# An antibody Fv against the Thermoplasma clamp loader small subunit

A methionine sat in a short loop near the C-terminus of the target, the clamp loader small subunit from Thermoplasma, with charged helical residues on either side.

Target sequence: MRCMGRSTPSTRQALDMIISGMEEMKKVMRTGDAEILEELVRLGKQHAAEISYAGIDVQLGFLLAMILEVAKRTSMPGDRTG

Starting Fv: VH: QVQLQESGPGLVKPSETLSLTCTVSGFTVSVYPMHWVRQAPGKGLEWLGVIAINGKTKYNTPFTSRLTISVDTSKNQFSLKLSSVTAADTAVYYCARSITGYFDHWGQGTLVTVSS VL: EIVLTQSPDFQSVTPKEKVTITCRASQSVSDDLHWYQQKPDQSPKLLIKHGSELASGIPSRFSGSGSGTDFTLTINSLEAEDAATYYCQQNHGTPPTFGQGTKLEIK

Folding the sequences together gives this model.
């Protein structure tokens, strides 16, 4: 549904709304999982300029940013050979 | 904001176990691969091993029988134990975190001397 | 194990001059080569990642180039605070390894 026809929120504004919804999820999460989600949100926010430049859906862009940051952290020195 | 700090005894006797802890702040330890790297006095850098975000470890070949790296997520810490130390293990020990194989943040280092 | 050989081992340099340090890998490491600065009594500090990407907070006088086996770190106009030992590091093979270091001193 396109409710944003007259006043399209900036990428930052759209991200803030998405993150606010994620705060509700944390209320029912295990403490360890909530801490991980907080870190992922912080990492994903670093990509706001890239999401804006690409002009893609903000929810999709934010999810991709978080997936990218996780993927970077699953790599270990020498992992490509093992 | 991101900080890593090594702690542990600065003096260890030969044949005993060297034990160090790295306390991190400004990030969640379990979201990054965490490494130990050492530097003998006046020498270059030597990678010791890593604990990945999934808890798996990899150790440099000379250390596979003596080295254990573990993580304590409740304290936001990870640790190194190196058994059966000799004078050759005297070095500054660094903890570091990685992203895609480079070390973007390092602890300040702690000197460990192996001496009778 | 991939051996990284730096050149030179030591260089005494006049401020404002251009400095070039090389790192040669014993086999191709693609762009999995990174540069660090270590000042006396300090921990290493990341300068360049993936051959040429400037790390956050690093002055633009630092640059890196190369891929495969031959890599170069360049300091375009040397400043006094650049006196340090410089290391290259690869993560292409297991274990990750460092070059032997290049010590820069100011004349």
């Amino acid at each position: 549904m396109r409710c944003m026809g007259r006043s399209t929120p900036s990428t930052r504004q759209a991200l803030d709304m998405i993150i606010s919804g994620m705060e509700e999820m944390k209320k029912v999460m295990r403490t360890g999982d909530a801490e991980i989600l907080e870190e992922l949100v912080r990492l994903g926010k670093q990509h706001a300029a890239e999401i804006s430049y690409a002009g893609i859906d903000v929810q999709l862009g934010f999810l991709l940013a978080m997936i990218l940051e996780v993927a970077k952290r699953t790599s270990m020195p020498g992992d490509r050979t093992g | 904001q991101v900080q890593l700090q090594e702690s542990g005894p600065g003096l260890v006797k030969p044949s005993e176990t060297l034990s160090l802890t790295c306390t991190v702040s400004g990030f969640t330890v379990s979201v990054y691969p965490m490494h130990w790297v050492r530097q003998a006095p006046g020498k270059g850098l030597e990678w010791l091993g890593v604990i990945a975000i999934n808890g798996k470890t990899k150790y440099n070949t000379p250390f596979t029988s003596r080295l254990t790296i573990s993580v304590d997520t409740s304290k936001n810490q990870f640790s190194l134990k190196l058994s059966s130390v000799t004078a050759a293990d005297t070095a500054v020990y660094y903890c570091a975190r990685s992203i895609t194989g480079y070390f973007d943040h390092w602890g300040q280092g702690t000197l460990v001397t192996v001496s009778s | 194990e991939i051996v990284l050989t730096q050149s030179p081992d030591f260089q005494s340099v006049t401020p404002k001059e251009k400095v070039t340090i090389t790192c040669r890998a014993s086999q191709s490491v693609s762009d999995d080569l990174h540069w660090y600065q270590q000042k006396p009594d300090q921990s290493p500090k990341l300068l360049i990642k993936h051959g040429s990407e400037l790390a956050s907070g690093i002055p633009s006088r630092f640059s890196g180039s190369g891929s495969g086996t031959d890599f170069t770190l360049t300091i375009n106009s040397l400043e006094a605070e650049d006196a340090a030992t410089y290391y290259c590091q690869q993560n292409h093979g297991t274990p990750p390894t460092f070059g032997q270091g290049t010590k820069l001193e100011i004349k």

All structures and effects on binding were computed, not measured. Binder residues are marked heavy or light and numbered sequentially along each chain; unmarked residues are the target's. Each mutant was made from the incumbent, the best design so far.

## The CDR loops around K72, R73 and E39

According to the model, T to D at heavy position 100, with S to R at light 30 and T to S at light 94, likely enhanced binding. The starting Fv had no reliable placement on the target. Now heavy D100 lay against K72, their backbones hydrogen-bonded, and light S94 met P77, although light R30 sat near the like-charged R80. No mutation could be credited alone, and all three entered the incumbent.

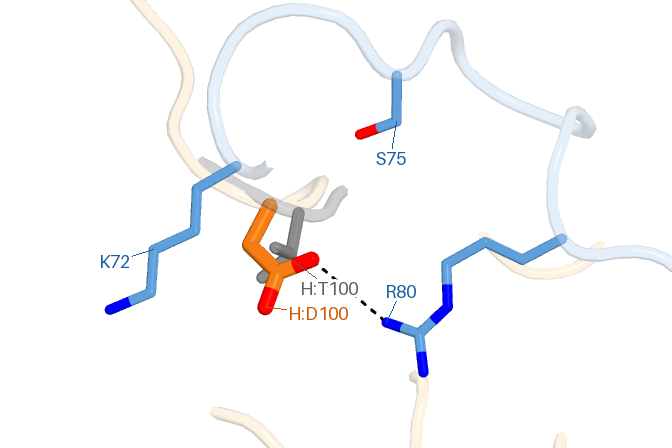
T to D at heavy 100, with the old side chain gray, the new one orange, and target K72, S75 and R80 blue. In every panel, a dashed line is a polar contact in that particular model; the text follows the consensus of the predictions, so the two can differ.

The mutant with Y to D at heavy 32 and D to Q at light 32 was a far worse predicted binder than the incumbent. Heavy Y32 had packed against and hydrogen-bonded to E39 and R73, while light D32 had formed a salt bridge with R80. The mutant could not be placed reliably, perhaps partly because E39 repelled the new carboxylate.

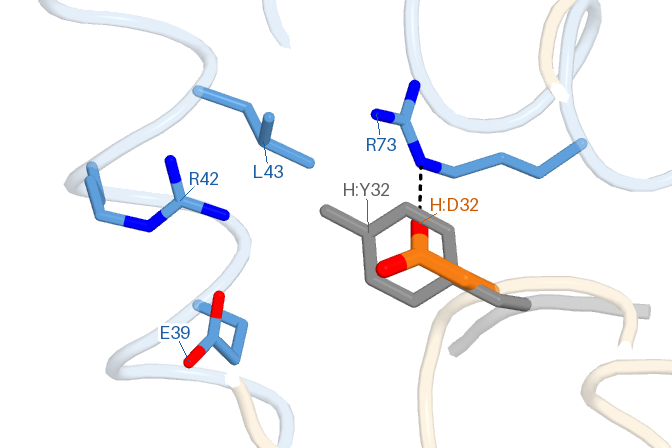
Y to D at heavy 32, with target E39, R42, L43 and R73.

With Y to A at heavy 32 and D to N at heavy 100, computed affinity seemed far lower. Again no dependable complex emerged. Asparagine could in principle keep the backbone bond to K72, so losing the ring against E39 and R73 was the likelier cause.

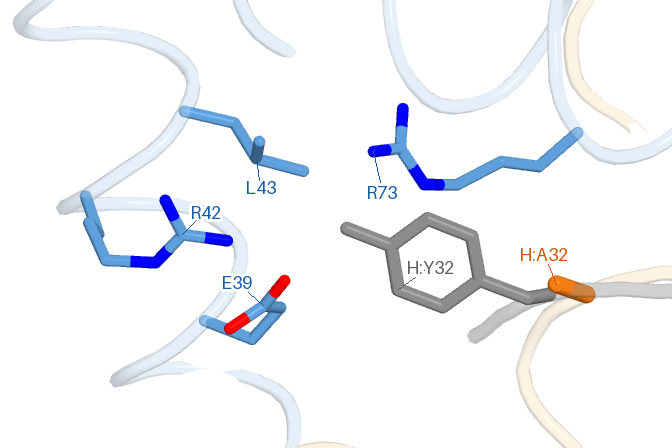
Y to A at heavy 32, beside target E39, R42, L43 and R73.

F to E at heavy 27 and D to Y at heavy 100 were expected to lower affinity sharply. Heavy F27 had only grazed E39, but phenylalanine there commonly supports CDR-H1, and tyrosine may have crowded K72. With no trustworthy bound structure, both explanations remained guesses.

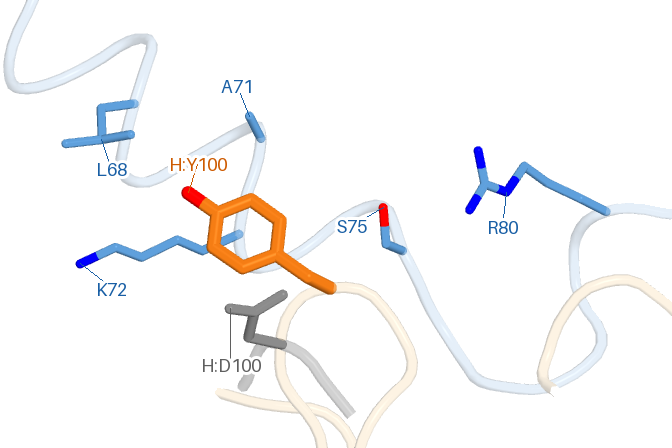
D to Y at heavy 100, near target A71, K72, S75 and R80.

The computed call for I to E at heavy 99 with P to K at light 96 was a large loss. Heavy I99 had rested on K72 and R73, and light P96 on P77. Placing charges at these nonpolar contacts left no convincing binding mode, even though glutamate might seem suited to basic neighbours.

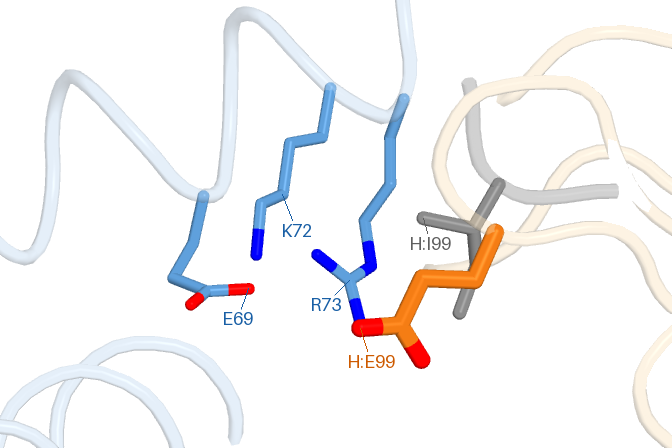
I to E at heavy 99, with target E69, K72 and R73.

## CDR-H1 and the light-chain loops

S to G at heavy 30 with N to Q at light 91 was classed as affinity-neutral in the prediction. Glycine gave up a faint contact with I36, while light Q91 made a backbone hydrogen bond to G78, which the asparagine had only brushed. Neither mutation was kept.

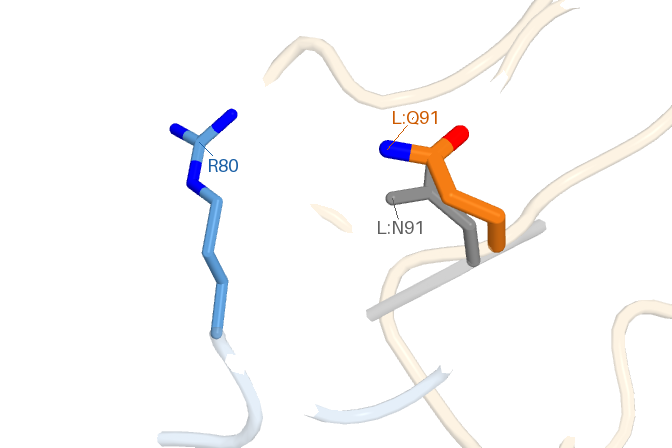
N to Q at light 91, with target R80.

By the model's account, T to P at heavy 28 and D to Y at light 32 likely enhanced binding greatly. Heavy T28 had skimmed E35, I36 and E39; proline settled against E39 and may have stiffened the loop. The light-chain mutation sacrificed the R80 salt bridge without a stable replacement, so the contacts explained the gain only partly. Both mutations were carried forward.

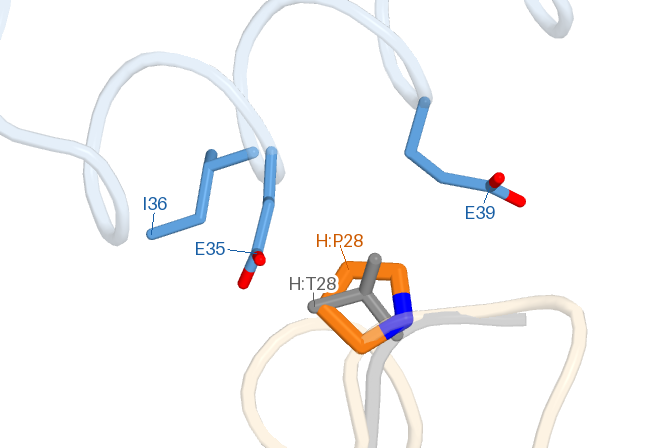
T to P at heavy 28, beside target E35, I36 and E39.

The mutant combining Y to F at heavy 32, K to V at heavy 58 and P to I at light 96 was modelled as a worse binder than the incumbent. All three positions kept their packing. However, heavy 32 lost hydrogen bonds to E39, R42 and R73, heavy 58 lost its bond to the P77 backbone, and heavy V50 left M76. Nonpolar replacements apparently could not make up for the polar groups.

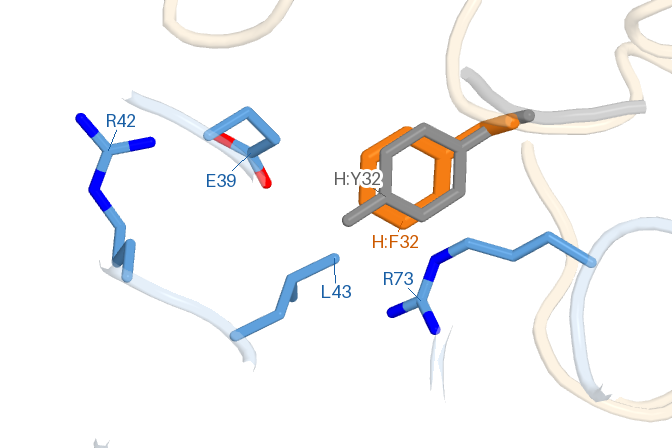
Y to F at heavy 32, with target E39, R42, L43 and R73.

## The M76 loop and the neighbouring helices

Predicted affinity appeared higher with V to Y at heavy 50 and N to T at light 91. Heavy V50 had reached only M76; tyrosine spanned S75, M76 and D79, hydrogen-bonding to D79 and the M76 backbone. Light T91 added packing against M76 and kept the G78 backbone bond that asparagine by then also made.

The Fv shifted, bringing heavy H35 onto M76 and heavy P33 and A52 onto S75, while losses included the bond from heavy Y32 to R73. This mutant became the incumbent.

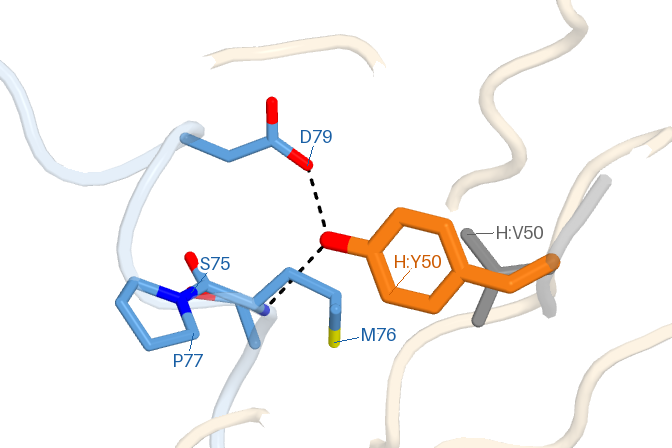
V to Y at heavy 50, with target S75, M76, P77 and D79.

Y to H at heavy 32 and S to K at light 94 were expected to reduce affinity greatly. Histidine hydrogen-bonded to E39 and R73 but no longer packed against E39. Lysine replaced a hydrogen bond to D79 with a salt bridge, yet heavy Y50 lost its packing against S75 and D79. The lost fit may have outweighed the new polar contacts.

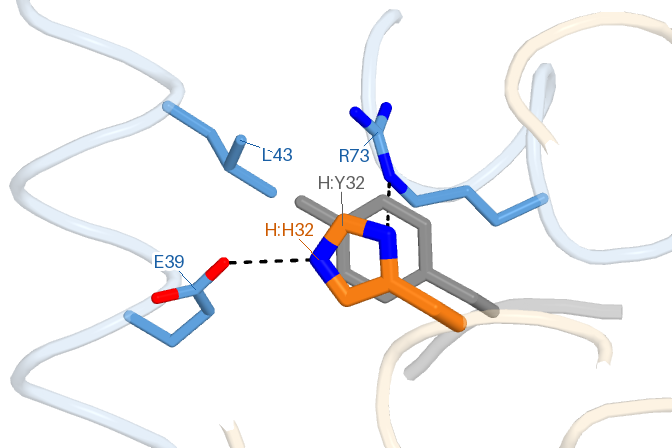
Y to H at heavy 32, near target E39, L43 and R73.

For V to W at heavy 31 with G to H at light 93, the prediction was a large loss. Valine had fitted against both I36 and E39, whereas tryptophan held only I36, and heavy P28 and Y32 also lost their E39 packing, suggesting crowding. Light H93 stayed marginal, and light S94 lost its bond to D79.

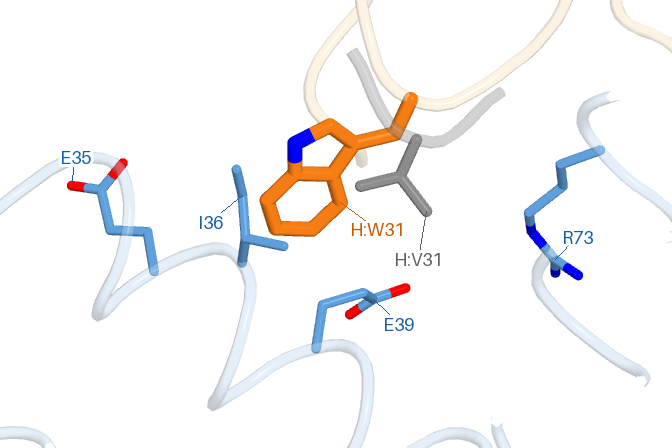
V to W at heavy 31, with target E35, I36, E39 and R73.

The heavy-chain mutant with S to L at position 30, P to V at 33 and S to Y at 98 was predicted to be strongly affinity-reducing. Each new residue gained contacts: leucine with I36, valine with M76 and the R73 backbone, tyrosine with M76 and P77. But the Fv moved, pulling heavy Y50 and A52 off S75 and breaking the heavy Y50 bond to M76, which plausibly cost more.

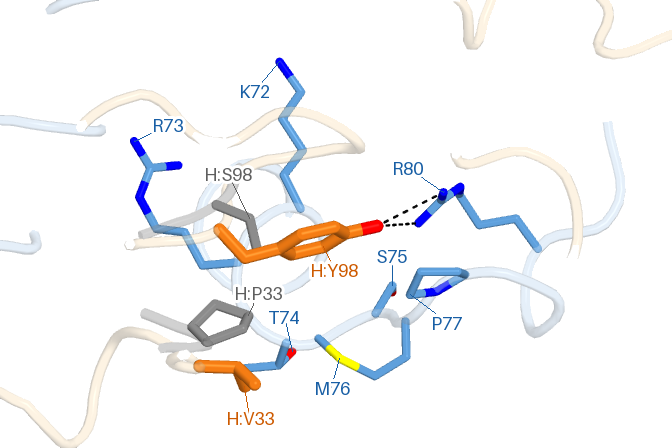
P to V at heavy 33 and S to Y at heavy 98, along target K72 through P77.

The model indicated that Y to F at heavy 50 and F to Y at heavy 103 likely diminished binding greatly. Without its hydroxyl, heavy 50 kept only its packing against M76. Heavy 103 lost hold of that methionine, as did light T91, so the added hydroxyl may have been poorly accommodated.

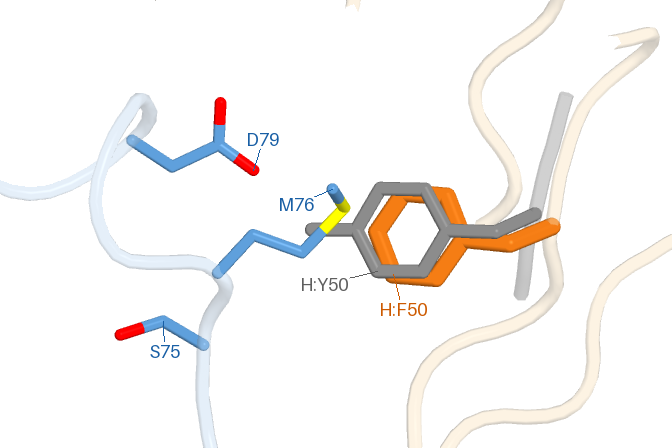
Y to F at heavy 50, beside target S75, M76 and D79.

With I to W at heavy 99, G to F at heavy 101 and Y to E at light 32, the Fv was a far worse predicted binder. In the incumbent, heavy I99 lay against K72 and R73, heavy G101 skirted M76 and P77, and light Y32 had come to rest on P77. The mutant had no credible placement, possibly because CDR-H3 lacked room for the rings.

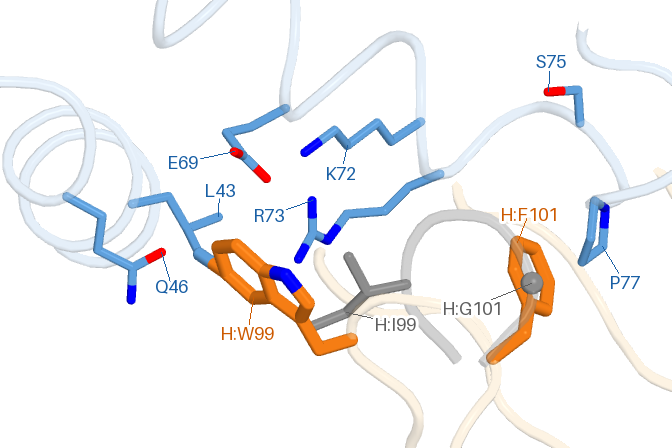
I to W at heavy 99 and G to F at heavy 101, near target K72, R73, S75 and P77.

Modelled affinity seemed lower after G to L at heavy 26, Y to F at heavy 50 and Y to R at light 32. Heavy 26 remained peripheral to E39, and heavy F50 again lacked the bonds to M76 and D79. Light R32 traded P77 packing for a positive charge near R80. New contacts from light H92 to G78 and light P96 to P77 apparently did not compensate.

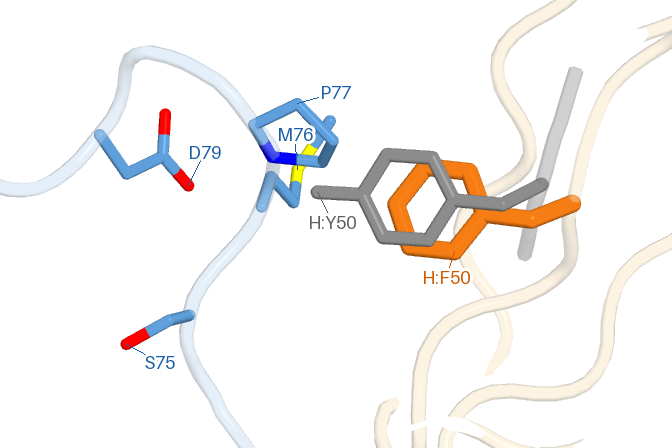
Y to F at heavy 50, with target S75, M76, P77 and D79.

Y to M at heavy 50 and F to V at heavy 103 were expected to lower affinity. The new methionine touched M76 and P77 but made none of tyrosine's hydrogen bonds. Valine, presumably too short, lost M76, as did heavy H35, although heavy A52 and K58 now reached it.

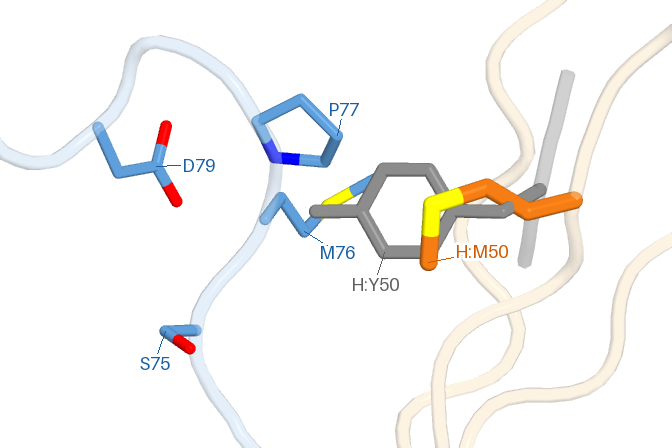
Y to M at heavy 50, near target S75, M76, P77 and D79.

## CDR-H1 and CDR-L3, facing E39 and G78

The computed call for P to N at heavy 28, A to T at heavy 52 and T to V at light 91 was a large loss. Light V91 preserved threonine's contacts and added P77. Heavy N28 lost E39 and heavy T52 only brushed T74 and S75, making the heavy-chain mutations the likelier causes.

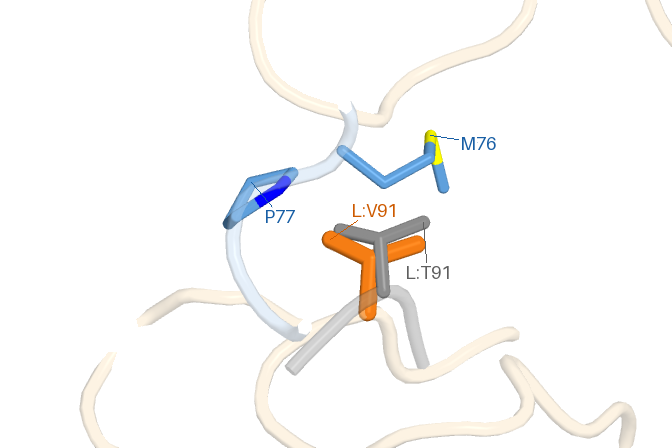
T to V at light 91, with target M76 and P77.

The model classed P to E at heavy 28, V to Y at heavy 31 and T to M at light 91 as strongly affinity-reducing together. Light M91 retained the M76 and G78 contacts, but heavy 28, 31 and 32 all stopped packing against E39. Repulsion from the glutamate and crowding by the new tyrosine were both plausible.

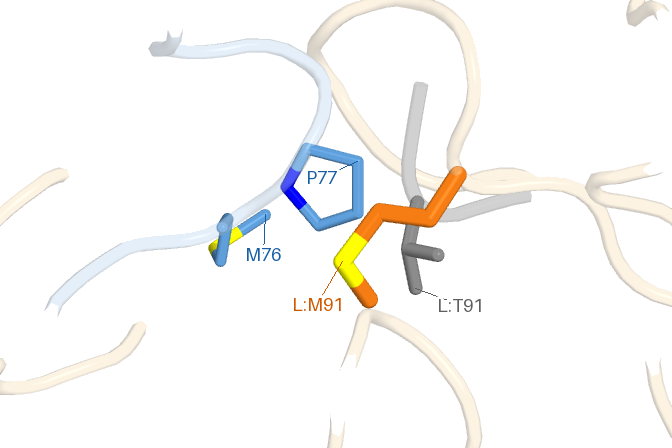
T to M at light 91, beside target M76 and P77.

## The whole interface

The best design carried T to P at heavy 28, V to Y at heavy 50, T to D at heavy 100, S to R at light 30, D to Y at light 32, N to T at light 91 and T to S at light 94. It was predicted to bind far better than the start, through a confidently modelled interface.

Final Fv: VH: QVQLQESGPGLVKPSETLSLTCTVSGFPVSVYPMHWVRQAPGKGLEWLGYIAINGKTKYNTPFTSRLTISVDTSKNQFSLKLSSVTAADTAVYYCARSIDGYFDHWGQGTLVTVSS VL: EIVLTQSPDFQSVTPKEKVTITCRASQSVRDYLHWYQQKPDQSPKLLIKHGSELASGIPSRFSGSGSGTDFTLTINSLEAEDAATYYCQQTHGSPPTFGQGTKLEIK

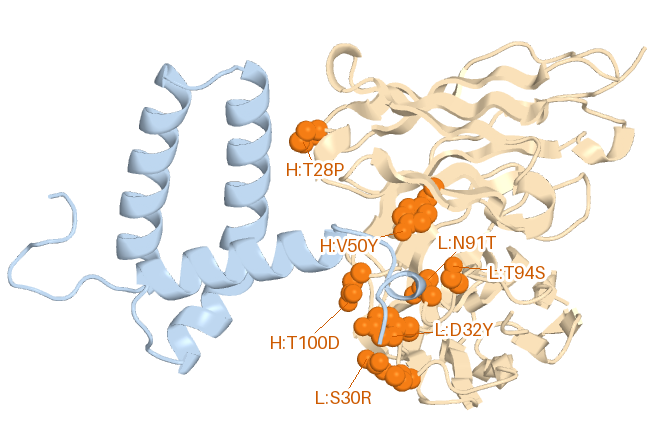
The final complex, with the target pale blue, the binder pale orange and side chains that differ from the start as orange spheres.

Mutations always came in groups, so preferences at single positions remained inferences. At I36, E39 and R73, the predictions favored compact heavy P28 and V31 beside heavy Y32, which offered both a ring and a hydroxyl. Around M76 they favored heavy H35, Y50 and F103 with light T91 and P96, and small heavy P33 and A52 against S75. Nonpolar heavy I99 suited K72 and R73, and aromatic light Y32 suited P77. Polar partners completed the site: heavy Y50, heavy K58 and light S94 for D79, and acidic heavy D100 for R80.

The predictions argued against replacing heavy Y32 or Y50, placing acids near E39, putting charges at nonpolar contacts, and adding large rings at heavy 31 or within CDR-H3.